Shaping a nanobody to the strand edge of a DUF6935 domain

The exposed edge of a β-strand offers hydrogen bonds that almost any extended peptide could make, so a binder must draw its selectivity from the side chains on either side. At this site on a bacterial DUF6935 domain-containing protein, the edge lay between a largely apolar helical surface and several charged residues. The problem was to satisfy backbone, apolar and charged groups together. All structures and outcomes described here came from computation, not experiment.

Target sequence: MPCNLAELQALPEAVLDSPFKTAALTVAVLCAYEKDPDACMEMLNFLKGPAEVSTYEKGFIKERLSGKFYKTFSFFEGATPENGYKPNTPYVIRVSENPYSFDEENWATLYVTSGGADHPRPIKLRKKPSAGQWFLNDIQCLADIRVPIAEDPWA

Starting nanobody, numbered sequentially along the chain: DVQLVESGGGLVQPGGSLRLSCAYSGSGISLIKADWYRQAPGKERELVAGIRVDADTGADSTNYADSVKGRFTISRDSAKNTVYLQMNSLKPEDTAVYYCNAEFKYPGYSVVYWGQGTQVTVSS

Structure prediction before any mutation:
């Protein structure tokens, strides 16, 4: 998983020519938040292409991830509340479309599987047609992910 | 990117047979699993049959909805990049649009795609 922008840009997926690649990279990049929030934001700015992470979005990500870093690992195959969100190795992110993912031209809503959620979590992408690239638009995937069993006061 | 194309649907009399195909293409493709779903008018999309490829052995395992067990068979031909649904002893209640749904492995992630669907009509 990339720790900084240089590592991200060296990945084959960083060409961003598929919304599935951009969605998978979003999950991988969010994993950097705990140790280096500034590097995480720089990498997210790359995935947003023409846009940037706004002050509002930075606050949203901080609110969702501070003290809740298990959420990022929940998107890797094998991670569950019961095992403390320890993924299988090698790490695999499962990205899905549904029948409605591409209903609007140049837009996609894709879904990433979380072992802590009853339903796959959405990520919204936007195509820049002149470049053939898909950029991150919305990160909705961090909602509704159950706490690890060890941290659950009702367990 | 992978594209799933279903074919083989049509009109058939009760008791007849059809073989559906789901062809896929793309470089470096490793099929993990494939499912056939169907959706009748006014009903929700339901799982009909699934096939999973064991990553270690390459062996297939299959599963079926109770309503089709013994009549339908899911299989694949990796040389042709195709998943099949053999449908025998067809009944009017099998009338639906049939969809292929398949998952493919890439380095570090997997992707699930849907086909466009093929119509199956069982009518006298």
């Amino acid at each position: 998983m990339p720790c900084n922008l240089a590592e991200l840009q060296a990945l084959p997926e960083a060409v961003l020519d598929s919304p599935f690649k951009t969605a998978a990279l979003t999950v991988a990049v969010l994993c950097a938040y705990e140790k280096d929030p500034d590097a995480c934001m720089e990498m997210l700015n790359f995935l947003k292409g023409p846009a940037e992470v706004s002050t509002y979005e930075k606050g949203f990500i901080k609110e969702r991830l501070s003290g809740k870093f298990y959420k990022t690992f929940s998107f890797f195959e094998g991670a569950t509340p019961e095992n403390g969100y320890k993924p299988n190795t090698p790490y695999v992110i499962r990205v899905s479309e549904n029948p409605y993912s591409f209903d609007e031209e140049n837009w996609a809503t894709l879904y990433v599987t979380s072992g802590g959620a009853d339903h796959p979590r959405p990520i919204k992408l936007r195509k820049k047609p002149s470049a053939g690239q898909w950029f991150l638009n919305d990160i909705q995937c961090l909602a509704d992910i159950r706490v690890p069993i060890a941290e659950d006061p009702w367990a | 990117d992978v594209q799933l194309v279903e074919s083989g649907g049509g009109l058939v009399q009760p008791g007849g047979s059809l073989r559906l195909s789901c062809a896929y293409s793309g470089s470096g493709i490793s099929l993990i699993k494939a499912d056939w779903y169907r959706q009748a008018p006014g009903k929700e999309r339901e799982l009909v049959a699934g096939i999973r490829v064991d990553a270690d052995t390459g062996a297939d395992s299959t599963n079926y909805a109770d309503s089709v067990k013994g009549r339908f068979t899911i299989s694949r031909d990796s040389a042709k990049n195709t998943v099949y649904l053999q449908m025998n002893s067809l009944k009017p209640e099998d009338t639906a649009v049939y969809y292929c749904n398949a998952e493919f492995k890439y380095p570090g992630y997997s992707v699930v795609y849907w086909g466009q669907g093929t119509q199956v009509t069982v009518s006298s």

In the starting model, CDR3 ran alongside the target strand, pairing its backbone with target I93, V95 and E97. Each variant was compared with the reference, the best design up to that point. All mutations were in the binder.

1. In P107->R/V112->K, the original proline grazed target E13, while the valine lay against target R94 and S96 and paired its backbone with V95 and E97. Predicted binding dropped sharply. No reliable complex emerged, so neither mutation could be singled out, and the starting design remained the reference.

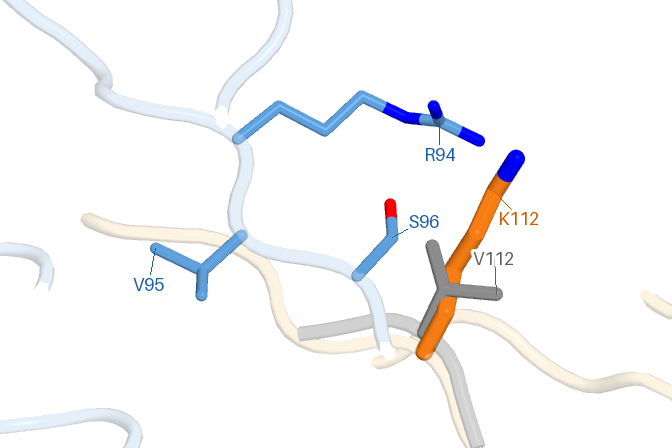
V112->K overlaid on the reference pose near target R94, V95 and S96, with the old side chain gray, the new one orange and target residues blue. Here and below, any dashes link polar atoms that lie close in one sampled model; the discussion ignores those that don't recur across predictions.

2. K33->H/Y109->N/V112->G replaced a CDR1 lysine near the like-charged target R94, a tyrosine resting on target E13, A24 and I93, and the strand-pairing valine. With these introduced, the computed verdict was severe impairment. The binder could not be placed with confidence. Losing the aromatic ring and putting flexible glycine in the paired strand were both plausible causes.

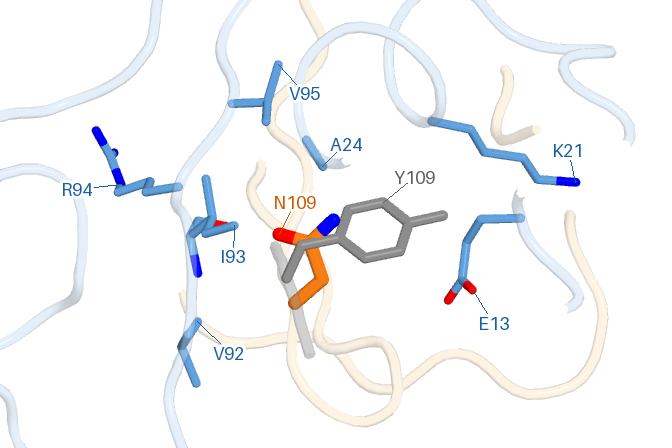
Y109->N overlaid on the reference pose near target E13, A24 and I93.

3. G108->N/Y113->F altered a glycine whose backbone bonded to target I93 and a tyrosine that leaned on target F20. The predicted binding call was a large loss, with no dependable pose. A polar amide may have suited the surroundings of position 108 poorly, although removal of the tyrosine hydroxyl could not be excluded.

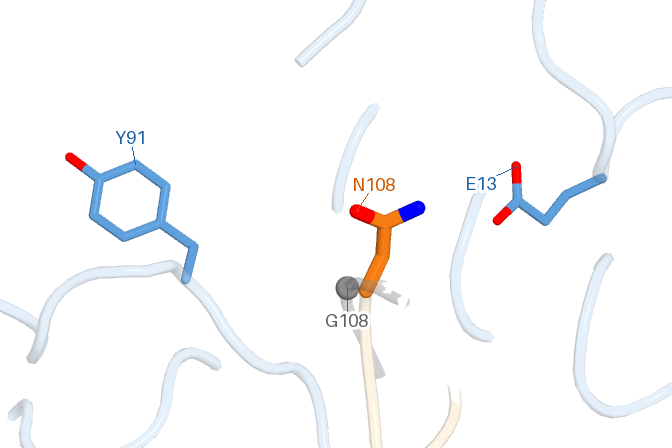
G108->N overlaid on the reference pose beside target E13 and Y91.

4. Y109->D/V111->K/V112->F/Y113->W changed the tyrosine on target A24 and I93, the valine on target R94 and S96, and binder V111 and Y113, which both touched target F20. This variant was expected to bind far less readily. Its position was unresolved, but charges introduced against an apolar surface would probably have been costly to strip of water.

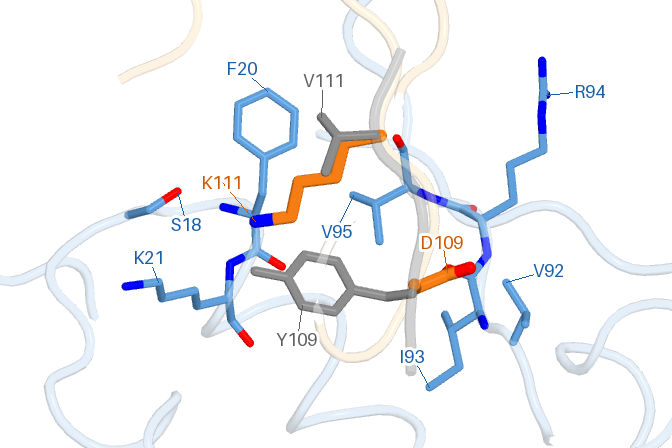
Y109->D/V111->K overlaid on the reference pose near target F20, K21 and I93.

5. Y109->P/S110->D/V111->I/Y113->R replaced three of the same residues, together with a serine whose backbone bonded to target I93 and V95. In short, much worse binding was predicted, and no credible arrangement was found. Proline lacks an amide hydrogen and restricts the backbone, so it may have disturbed the pairing; both tyrosine rings were also gone.

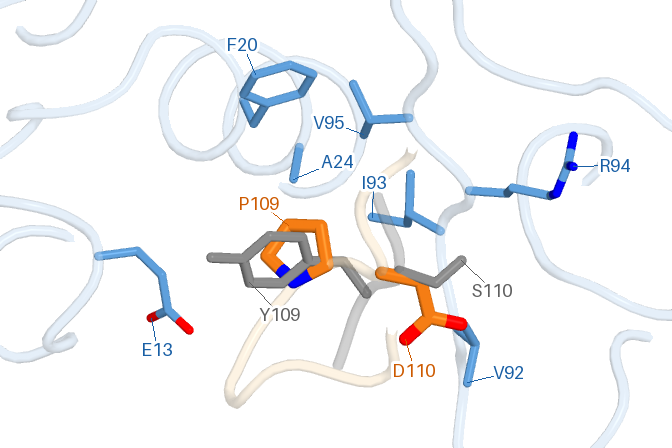
S110->D/Y109->P overlaid on the reference pose near target A24, I93 and V95.

6. S110->D/V111->P involved only the serine paired with target I93 and V95 and the valine touching target F20. The modelled outcome for engagement was a heavy loss, again without a trustworthy complex. Aspartate and proline are both poor strand formers, which offered a likely explanation. The starting design was still the reference.

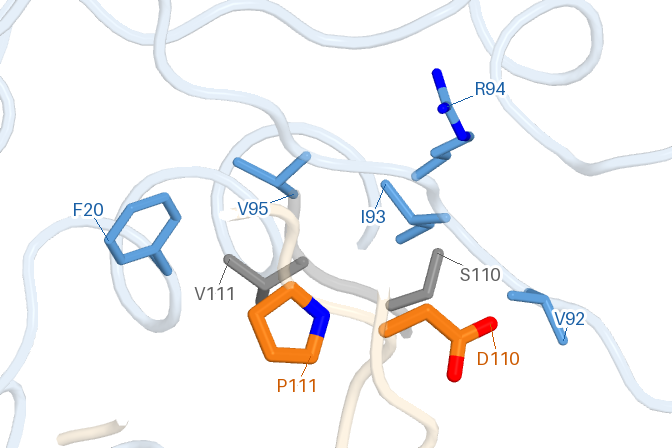
S110->D/V111->P overlaid on the reference pose near target F20, I93 and V95.

7. P107->R/G108->F replaced the proline that grazed target E13 and the glycine bonded to target I93. Predicted binding rose greatly, and the variant became the reference. R107 lay against target P12 and formed a salt bridge with E13. F108 kept the backbone bond and settled its ring among target E13, A24, L25 and I93. It apparently filled an apolar recess that glycine left empty and asparagine could not satisfy. Since R107 had also been present in variant 1, the arginine alone did not guarantee a gain.

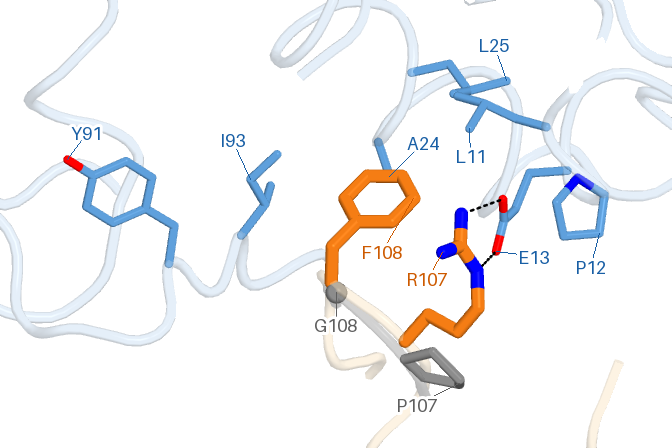
G108->F/P107->R near target P12, E13, A24, L25 and I93.

8. E103->W/Y109->I removed a glutamate salt-bridged to target R94 and the tyrosine on target E13, A24 and I93. The computed verdict was marked impairment. W103 still touched target R94 but could not pair with its charge. I109 met target K21 and A24 instead of reaching I93, and binder F108 lost contact with A24. The broken ion pair and the altered packing probably outweighed new contacts made by binder Y106 and R107.

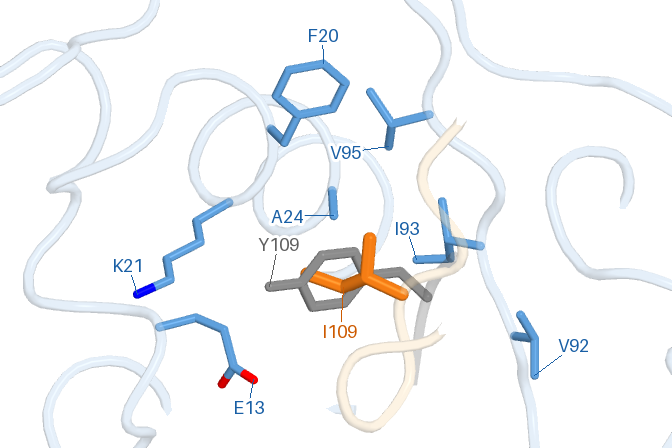
Y109->I near target K21, A24 and I93.

9. K105->L/V111->G/V112->K changed a lysine lying on target V92, the valine on target F20, and the valine that touched target S96 and paired with V95 and E97. The predicted call was a gain, and all three mutations were carried forward. L105 gave target V92 a fully apolar partner, and K112 preserved the valine's contacts, showing that lysine was tolerable in this setting. G111 only brushed target F20, but binder Y109 now reached that ring, perhaps using the vacated space. Binder W114 also met target P99.

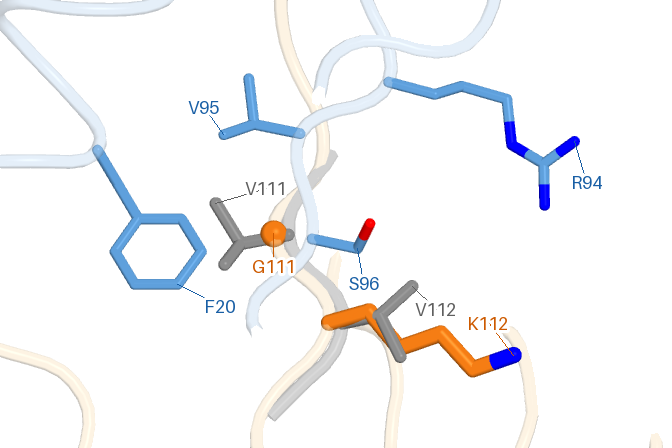
V112->K/V111->G near target F20, R94, V95 and S96.

10. F104->M/S110->T/G111->A altered a phenylalanine with no lasting target contact, the strand-pairing serine, and the glycine beside target F20. The variant was predicted to bind less readily and was set aside. M104 remained out of contact, T110 kept the backbone bonds, and A111 touched target F20. However, binder R107 and Y109 lost packing against target E13, and F108 against target M1. Added bulk may have nudged the loop, though the contacts did not establish a cause.

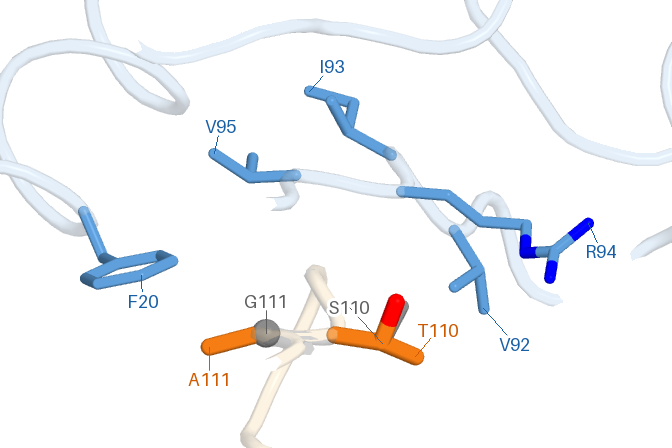
S110->T/G111->A near target F20, I93 and V95.

11. S30->R/A34->V/R107->E/F108->L combined two CDR1 positions away from the target with the arginine bridging to target E13 and the phenylalanine in the recess. In brief, weaker binding was expected, and the reference stood. The CDR1 replacements made no steady contact. E107 lost the salt bridge and brought negative charge near target E13, while L108 kept target I93 but no longer reached A24 or L25. Charge reversal and a less well filled recess could each have contributed.

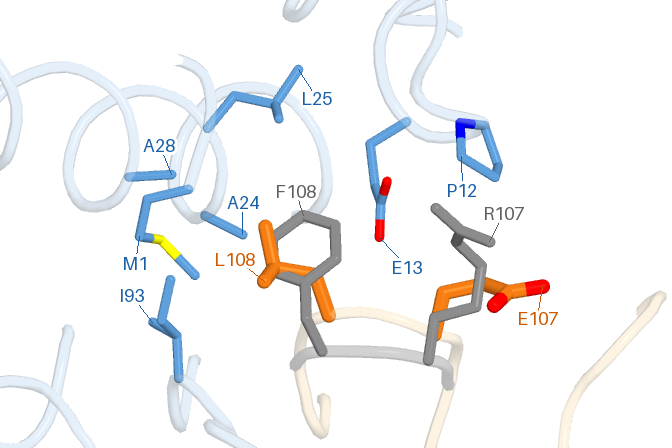
F108->L/R107->E near target P12, E13, A24, L25 and I93.

12. L105->I/Y106->F/F108->L/S110->D replaced the leucine on target V92, a tyrosine skimming target E13, the phenylalanine in the recess and the strand-pairing serine. The computed outcome for engagement was a large loss, with no secure placement. As in variants 5 and 6, aspartate at 110 accompanied the collapse, suggesting that it suited the paired strand poorly, although it was never tested alone.

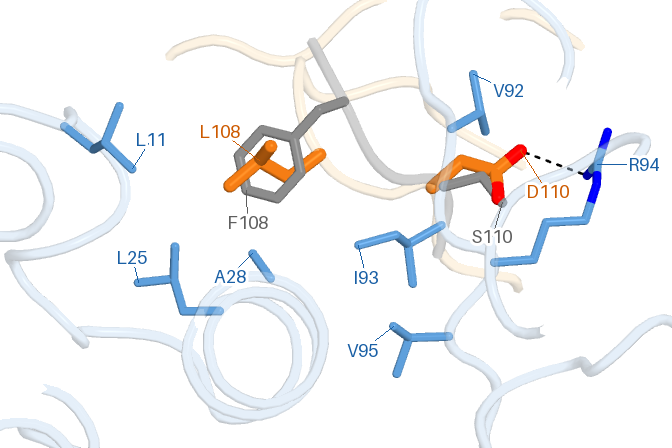
F108->L/S110->D overlaid on the reference pose near target L25, I93 and V95.

13. K33->R/L105->E/F108->N changed the lysine near target R94, the leucine on target V92 and the phenylalanine against target A24, L25 and I93. Predicted binding fell steeply, and the model gave no convincing complex. Two apolar contacts had been handed to polar side chains, a likely cause that agreed with the result for N108 in variant 3.

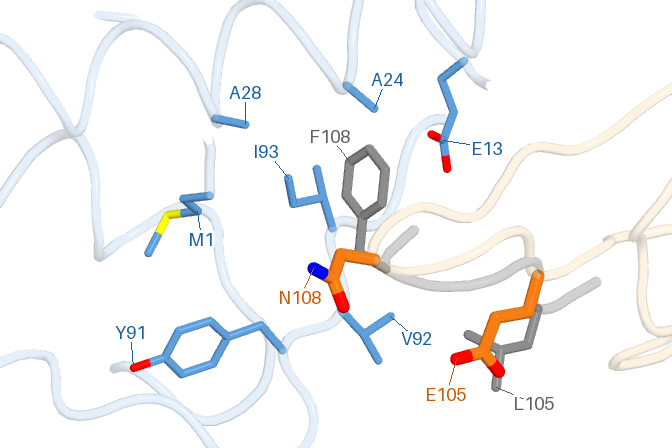
F108->N/L105->E overlaid on the reference pose near target A24, V92 and I93.

14. K33->S/A55->L/R107->S replaced the lysine near target R94, a CDR2 alanine away from the interface, and the arginine on target P12 and E13. The computed verdict was essentially no change, so the reference was kept. S33 and L55 made no steady contact, while S107 hydrogen-bonded to target E13. Either that bond was an adequate substitute for the salt bridge, or relief of repulsion at position 33 offset the loss.

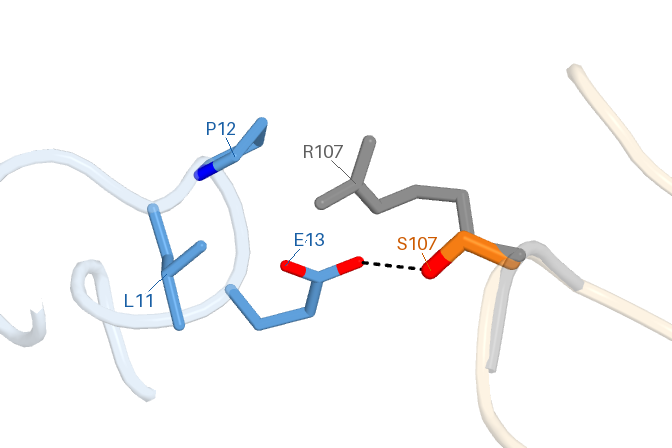
R107->S beside target L11, P12 and E13.

15. I29->F/I32->R/V53->I/Y106->F changed three CDR1 and CDR2 residues without lasting target contacts, and the tyrosine skimming target E13. The predicted binding call was a gain, and the variant became the reference. R32 formed a salt bridge with target E77, despite also approaching the positive target R94. The other three replacements made no steady contact, and some CDR3 packing on target M1 and E13 was lost. The new ion pair was the most evident explanation, but indirect effects on loop shape remained possible.

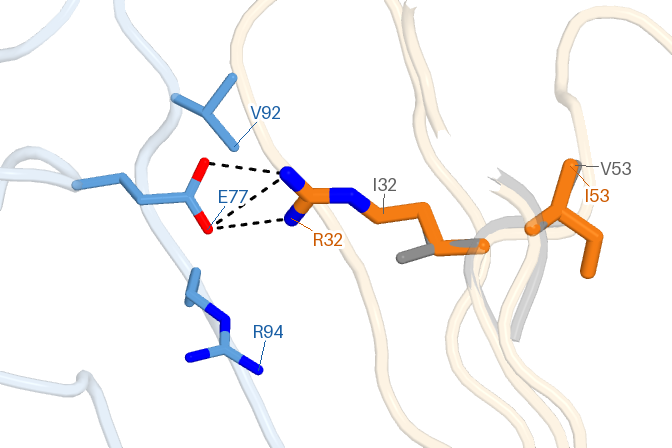
I32->R/V53->I with target E77, V92 and R94.

Variant 15 was the best design overall, combining the mutations of variants 7, 9 and 15. Its interface was modelled with confidence, and its predicted binding was far better than that of the starting nanobody.

Final sequence: DVQLVESGGGLVQPGGSLRLSCAYSGSGFSLRKADWYRQAPGKERELVAGIRIDADTGADSTNYADSVKGRFTISRDSAKNTVYLQMNSLKPEDTAVYYCNAEFLFRFYSGKYWGQGTQVTVSS

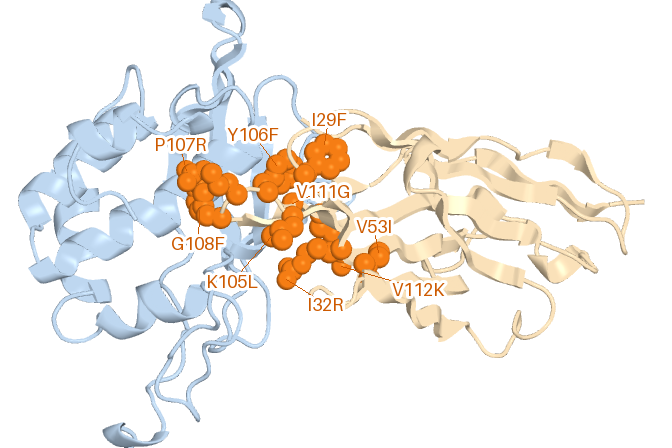
The final complex, with the target pale blue, the binder pale orange and side chains that differ from the start as orange spheres.

The predictions favored a CDR3 that paired with target I93, V95 and E97 through the backbones of binder positions 108, 110 and 112, and covered the neighboring apolar surface with rings. These were F108 against target A24, L25 and I93, Y109 against target F20, A24 and I93, and Y113 against target F20. The best design also had leucine at 105 on target V92, serine at 110 and glycine at 111. Around this core, the models favored complementary charges: binder E103 for target R94, binder R32 for target E77, and arginine or a neutral hydrogen-bond donor at 107 for target E13. They disfavored proline in the paired segment, aspartate at 110, acidic residues at 105 or 107, and nonaromatic replacements for F108 or Y109. Because every variant carried several mutations, these preferences were inferred from combinations.